The target is a nuclease, with this sequence: MCEHGDRCSSFAPGHALHLIQARIAAATPAEWVDGIVESADAVSGDLVVRGLDGRAHALWNGSGAALEAPTGSPVALHLRYGVLSVGRTQFNVAGE

The starting minibinder is: NNLKKIKVESEDDYVAVVDIVMDELLKKYGDKLKPYRLLVLEMVSSAVDTMLKEGEKAMEEKLEEFVKNEPDAEIYKDYIIKLVKILLN

Modelled complex:
């Protein structure tokens, strides 16, 4: 269970990926930005993804995204619905 | 430039309605909505589903209950109701 004091309910960004979140991200392909992981800290859960457009996105995930996507990993980021795609795995991310 | 009624015949149509409502919410509320986008996405998804299965009154009651449990979603309730009625009524 997430911490209560900061809205760490089941709806918190950076925690569990929701079915509708994944589904709607798949249905909105224009919102994905391809990028490369510039930094990943498995202890903090912080990542920086550099989009192919040159923009950096500071992200957070509490469910192991930084372990799955070390520095240099190719990724896709869904900006509207906050999904980070790493190979065949998707993560709910906070940020942007 | 107004929203048009959508006939929902498939899961893809349902998802399209949810995305249209979310897009309108993002246009209206901007950065204020950003930290609550998952909460609001679940709220919109629930509203559309309830409207389709049980109708307008049930959808309104569902959202009243939702905001009792998630007060940060309250400011979005009336506009979600308006949009869902426009799209599905």
């Amino acid at each position: 269970m997430c911490e209560h004091g900061d809205r760490c309910s089941s709806f918190a960004p950076g925690h569990a990926l929701h079915l509708i979140q994944a589904r709607i991200a798949a249905a909105t392909p224009a919102e994905w930005v391809d990028g490369i992981v510039e930094s990943a800290d498995a202890v903090s859960g912080d990542l920086v993804v550099r989009g192919l457009d040159g923009r950096a996105h500071a992200l957070w995930n509490g469910s192991g995204a930084a372990l799955e996507a070390p520095t240099g990993s190719p990724v896709a980021l869904h900006l509207r619905y906050g999904v980070l795609s790493v190979g065949r795995t998707q993560f709910n991310v906070a940020g942007e | 430039n107004n929203l048009k009624k959508i006939k929902v015949e498939s899961e893809d149509d349902y998802v399209a309605v949810v995305d249209i409502v979310m897009d309108e919410l993002l246009k209206k509320y901007g950065d204020k909505l950003k930290p609550y986008r998952l909460l609001v996405l679940e709220m919109v998804s629930s509203a559309v589903d309830t409207m389709l299965k049980e109708g307008e009154k049930a959808m309104e009651e569902k959202l009243e209950e939702f905001v009792k449990n998630e007060p940060d979603a309250e400011i979005y309730k009336d506009y979600i109701i308006k949009l869902v009625k426009i799209l599905l009524n």

Every structure and outcome here is computed, with each verdict resting on a predicted interface and none on a laboratory measurement.

The first mutant carries S45I, in the binder's second helix, and the calculation strongly disfavors it. S45 only grazes the target's I20, and with isoleucine in its place the binder can no longer be positioned with confidence. Pairing one isoleucine with another sounds reasonable, but the result suggests that a branched, hydrophobic side chain is a poor fit here. The starting sequence remains the working design.

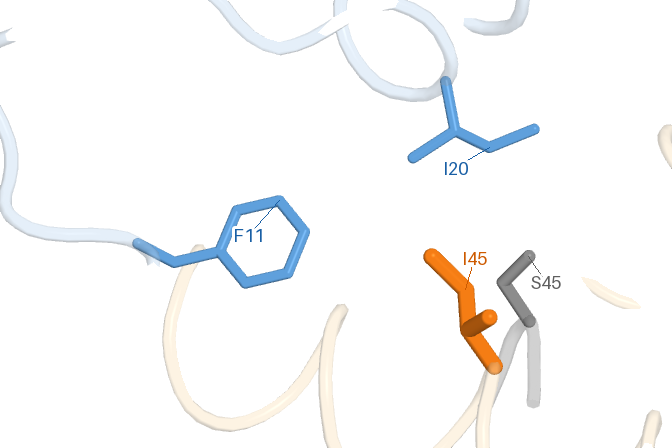
S45I is shown with target residues F11 and I20, with the old side chain in gray, the new one in orange and the target's residues in blue. Here and below, any dashes link polar atoms that lie close in one sampled model; only those that persist from model to model count as bonds in the text.

With E42F and E70T together, predicted affinity is lower. The binder's E42, in the second helix, lies against the target's F11 and H18 and hydrogen bonds to the histidine. Phenylalanine keeps only the F11 contact. Meanwhile, threonine at loop position 70 gives up the glutamate's contact with F11, and binder L38 loses touch with H18. An aromatic ring may be awkward at position 42, though either mutation could be responsible.

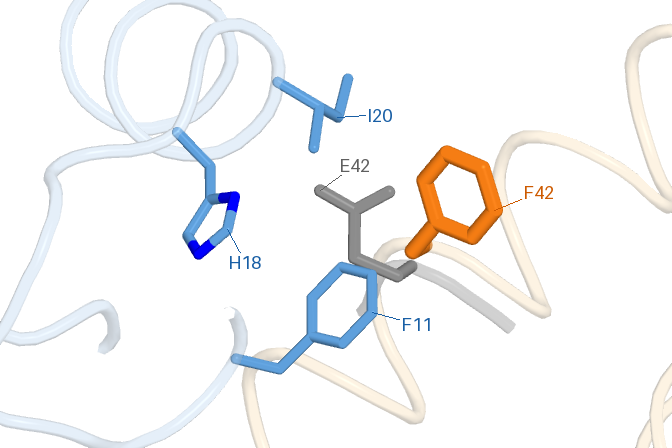
E42F is shown with the target's F11, H18 and I20.

Combining K34A with L39F leaves the modelled interaction about as strong as before. Binder position 34 sits in a loop and has no lasting contact with the target as either lysine or alanine. In the second helix, F39 rests on the target's F11 just as the leucine does, so the larger ring finds no new partner. Neither mutation is kept.

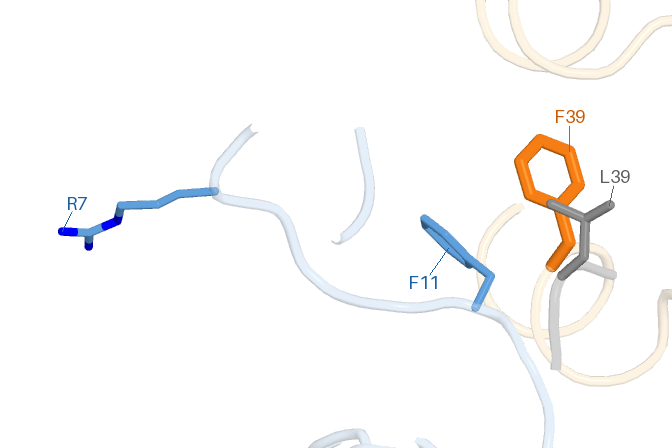
L39F is shown with target residues R7 and F11.

The next mutant pairs E11Q with L38F, and predicted binding is much weaker. In the working design, E11 in the first helix forms a salt bridge with the target's R23, while L38 in the second nestles among the target's F11, H18 and Q21. The mutant yields no reliable arrangement to inspect. Glutamine removes a charge and phenylalanine may crowd the leucine's site, but the two effects cannot be separated.

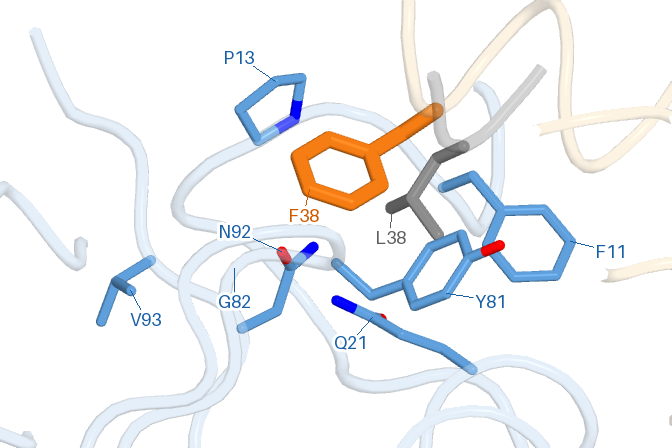
L38F is shown with target residues including F11, P13, Q21 and Y81.

D19R reverses a charge in the first helix, and predicted affinity is essentially unchanged. The aspartate touches the target's I24 and T28, forms a salt bridge with R80 and hydrogen bonds to Y81. Arginine retains the I24 and T28 contacts but neither polar interaction, and binder V15 and V18 slip off I24. Apparently the aspartate's polar bonds bring little net benefit, however convincing they look. The working design keeps D19.

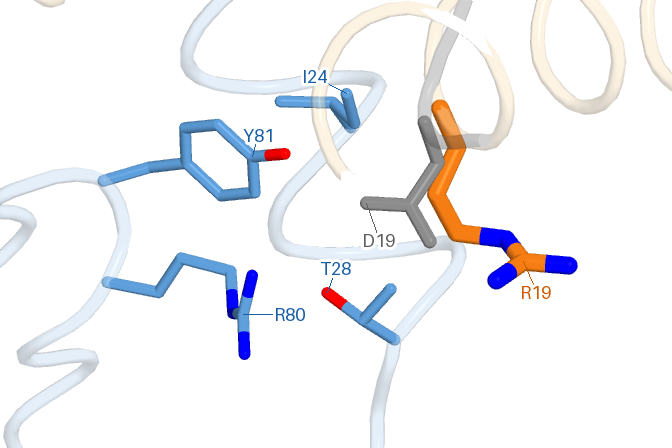
D19R is shown with the target's I24, T28, R80 and Y81.

When E11D is combined with R37Y, the modelled interface deteriorates sharply. Aspartate preserves the charge that E11 offers the target's R23, but with a shorter reach. Tyrosine replaces a second-helix arginine that hydrogen bonds to the target's backbone at L79 and G95. Either could upset the fit, and the predicted complex is too uncertain to show which does.

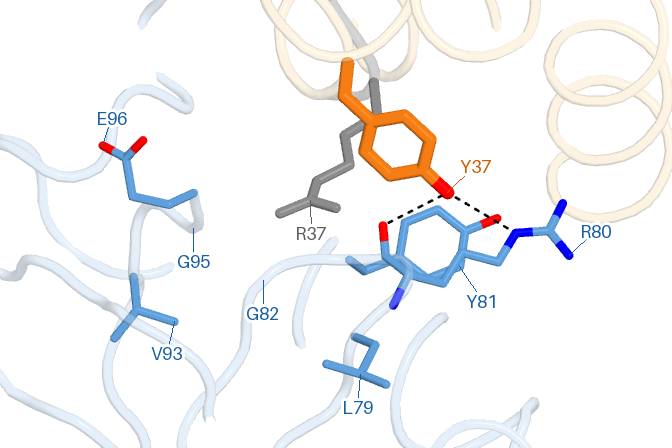
R37Y is shown with target residues including L79, R80, Y81 and G95.

A mutant with E11W and E42L is disfavored by the calculation. Tryptophan still leans on the target's R23 but cannot form the salt bridge. Leucine still meets the target's F11 and H18 but has no hydrogen bond to offer. The cost could come from either site, although this is another setback involving a sizeable hydrophobic residue at binder position 42.

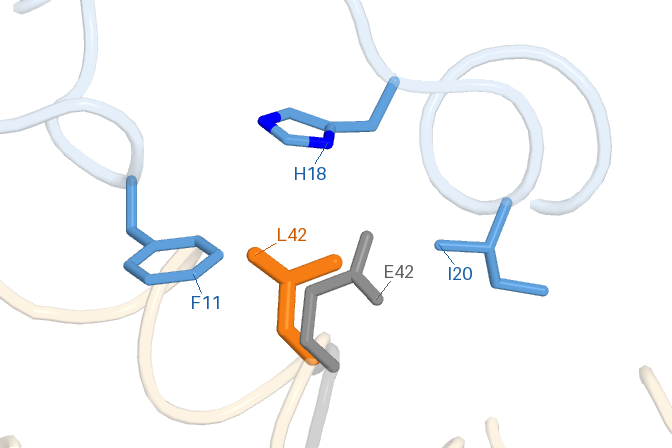
E42L is shown with target residues F11, H18 and I20.

L41V shortens a side chain in the second helix, and the modelled interaction gets weaker. Leucine reaches the target's I20, Q21, I24 and Y81, whereas valine reaches only I20 and Y81. Because this mutation comes alone, the inference is fairly direct: this largely hydrophobic patch seems to need leucine's length to fill it.

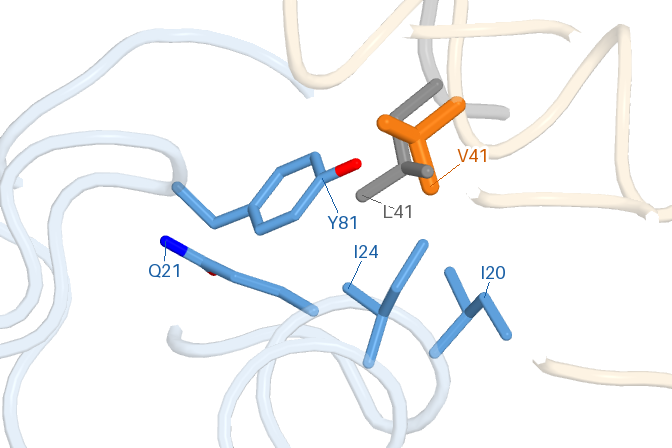
L41V is shown with the target's I20, Q21, I24 and Y81.

With D19I, predicted binding stays about the same. Like arginine, isoleucine holds on to the target's I24 and T28 and gives up the polar bonds to R80 and Y81. Acidic, basic and hydrophobic residues thus fare similarly at this binder position, perhaps because all preserve that packing. The mutation is not carried forward.

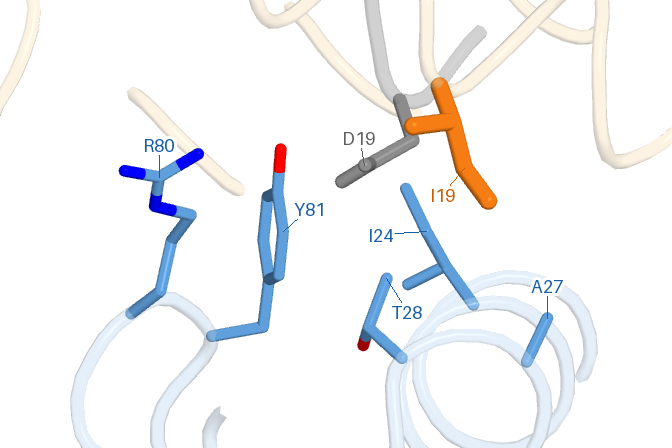
D19I is shown with target residues I24, A27, T28, R80 and Y81.

The loop mutation K34N is neither favored nor disfavored by the calculation. Neither lysine nor asparagine engages the target consistently, and a lost contact between binder D19 and target T28 has no evident cost. Position 34 appears to lie outside the functional interface, and the working design is still the starting sequence.

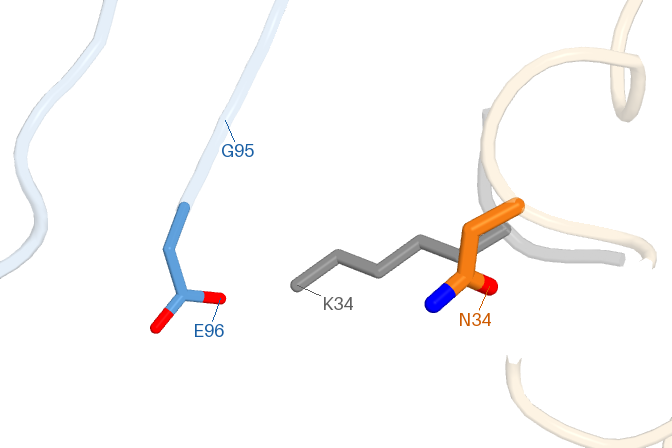
K34N is shown with the target's G95 and E96.

L26E puts an acidic residue in the first helix, and predicted affinity is higher. Leucine lies against the target's R80, while glutamate only brushes it. Binder V18 also loses its contact with target I24, and D19 loses both T28 and its hydrogen bond to Y81. These contacts do not explain the gain. A negative charge near R80 may be helpful at a distance, but E26 forms no salt bridge. L26E enters the working design.

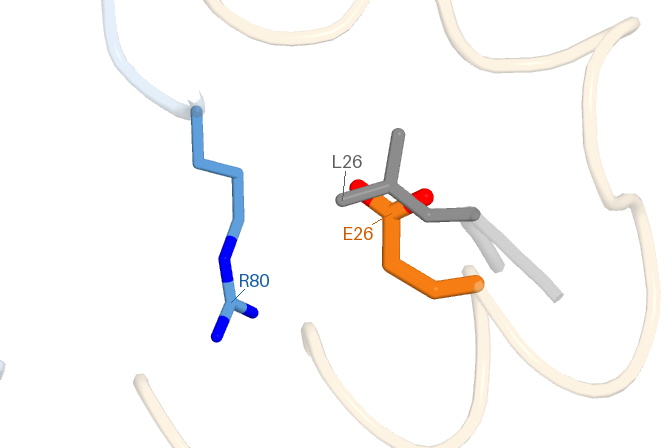
L26E is shown with target residue R80.

Adding E42G and N69E improves the modelled interface. Glycine gives up the hydrogen bond to the target's H18 and hardly meets F11, which also loses its contacts with binder L39, F66 and E70. In the third helix, E69 comes just within reach of the target's R7, where asparagine has no regular partner. Removing the side chain at 42 might let the helix settle differently, or the new charge might help. The pair does not distinguish these ideas, and both mutations are kept.

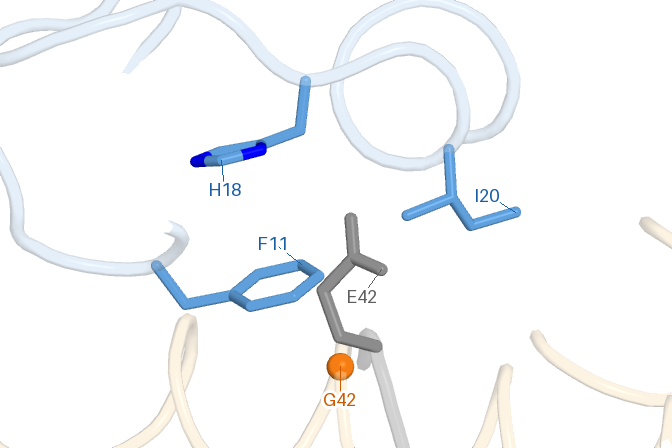
E42G is shown with the target's F11, H18 and I20.

The next mutant brings D19L and S46T, and predicted binding is stronger. In the working design, D19 touches the target's I24 and pairs with R80. Leucine drops that salt bridge and covers both I24 and T28, while binder D23 also loses its bridge to R80. Position 46, in the second helix, has no persistent contact before or after. Hydrophobic packing by leucine is a plausible explanation, but D19I is neutral in the starting sequence, and an indirect effect of threonine cannot be excluded. Both mutations go forward.

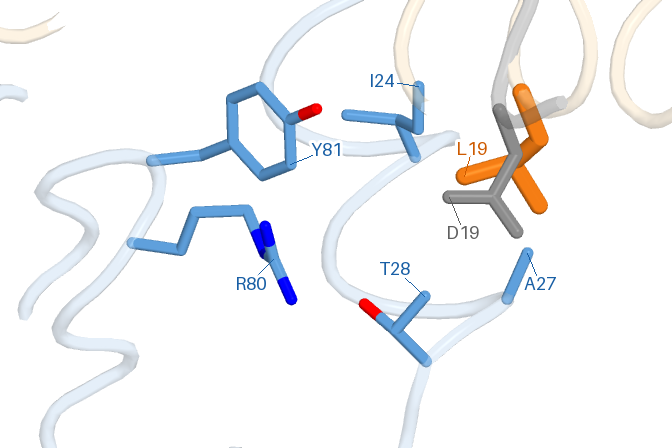
D19L is shown with target residues I24, A27, T28, R80 and Y81.

With S45D, the modelled interaction gets stronger. By this stage the serine rests against the target's I20. Aspartate keeps that contact, adds packing and a hydrogen bond with the target's H4, and hydrogen bonds to the backbone of G5. Its carboxylate seems well placed to engage polar groups near the target's N terminus. The isoleucine tried here in the starting sequence has no such hydrogen bonding ability. S45D joins the working design.

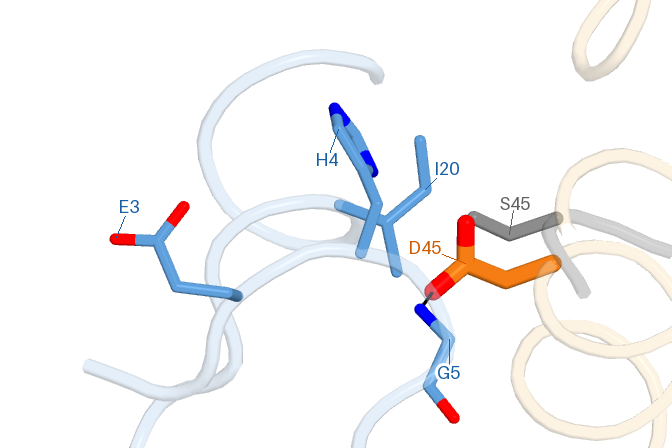
S45D is shown with the target's E3, H4, G5 and I20.

R37D and L38A change neighbors in the second helix, and predicted affinity is far lower. In the working design, R37 now lies along the target's R80 and Y81, and L38 sits against F11, P13 and Q21. Aspartate at 37 has no stable contact, and alanine at 38 merely skims F11 and P13. Stripping the packing from adjacent positions probably accounts for the drop, though the share of each is unknown. Both are rejected.

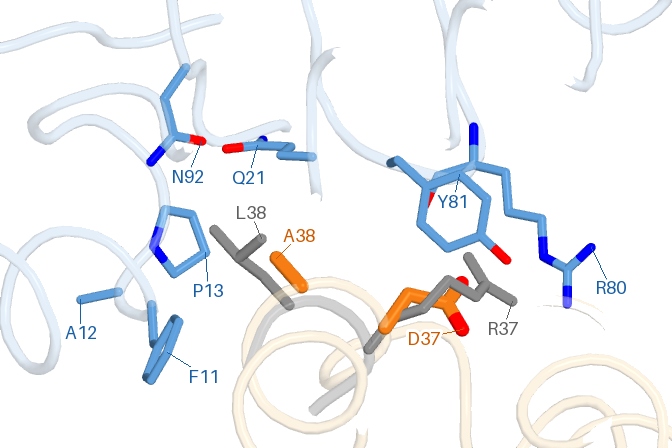
L38A and R37D are shown with target residues including F11, P13, Q21, R80 and Y81.

R37F on its own is disfavored by the calculation. Phenylalanine contacts the target's R80 and Y81, as arginine does, but binder L41 loses its contact with Y81. A rigid ring may fit less comfortably than arginine's flexible, polar-tipped chain and disturb the packing nearby. The working design retains R37.

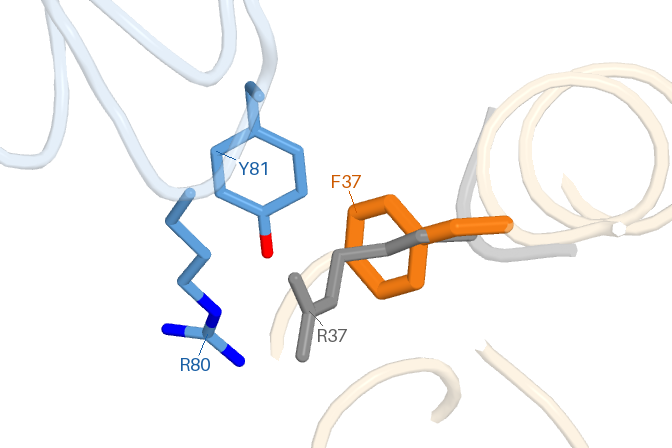
R37F is shown with the target's R80 and Y81.

E69Q removes a charge from the third helix, and predicted binding is about level. In the working design, E69 has come to form a salt bridge with the target's R7, whereas glutamine makes no sustained contact. The bridge therefore looks dispensable. That hints at a role for E42G in the earlier paired gain, although other positions have changed since. E69 stays.

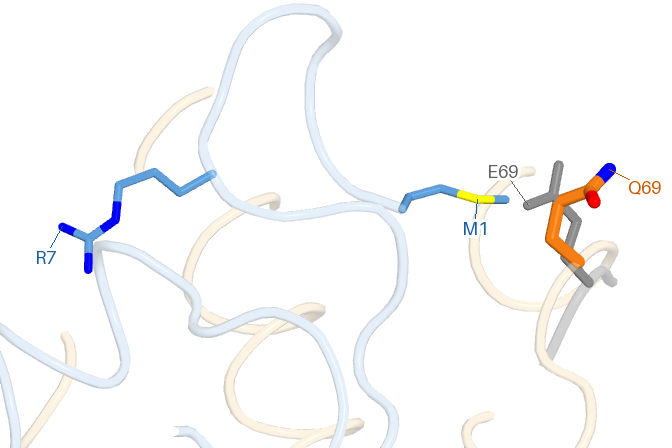
E69Q is shown with target residues M1 and R7.

With E70N, the modelled interface is neither better nor worse. This binder loop's glutamate no longer has a regular partner on the target, and asparagine only grazes the target's S9. So light a contact seems to count for little, and the mutation is not adopted.

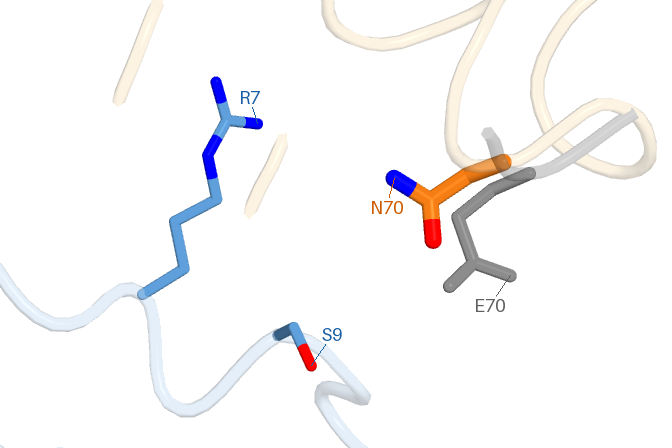
E70N is shown with the target's R7 and S9.

The best design overall carries D19L, L26E, E42G, S45D, S46T and N69E. Its interface is modelled with confidence, and its predicted binding is much stronger than that of the start.

Its sequence is: NNLKKIKVESEDDYVAVVLIVMDELEKKYGDKLKPYRLLVLGMVDTAVDTMLKEGEKAMEEKLEEFVKEEPDAEIYKDYIIKLVKILLN

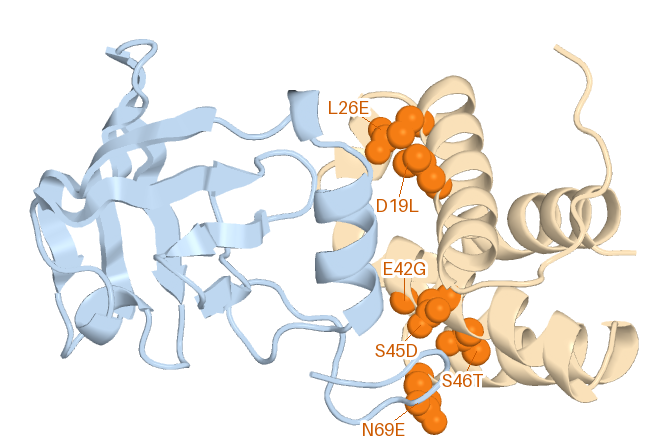
The whole final complex is shown with the target in pale blue, the binder in pale orange and the side chains that differ from the start as orange spheres.

Against this target, the predictions favor a binder that covers the surface around I20, Q21, I24 and Y81 with aliphatic side chains of sufficient reach. Binder L41 is central, and valine is a poorer substitute. L38 extends the packing to the target's F11 and P13, and L19 covers I24 and T28, though position 19 tolerates quite different residues. The binder's Y14, V15 and V18 also line the final interface but are untested. At position 37, arginine is preferred over phenylalanine against the target's R80 and Y81.

Around that core, the best-supported polar choice is aspartate at binder position 45, which hydrogen bonds to the target's H4 and the backbone of G5. Glutamate is favored over leucine at 26, near the target's R80. Keeping E11 opposite the target's R23 looks prudent, although it is only ever changed alongside another residue. Glycine at 42 is likewise supported only as part of a pair. Binder positions 34, 69 and 70 appear forgiving, and the neutral mutations at 19 and 69 suggest that a visible salt bridge need not add predicted affinity.

The calculations argue against isoleucine at 45, shortening L41 and an aromatic ring at 37. On the less certain evidence of paired mutations, they also discourage bulky hydrophobic residues at 42, aspartate at 37, and making L38 either much smaller or aromatic.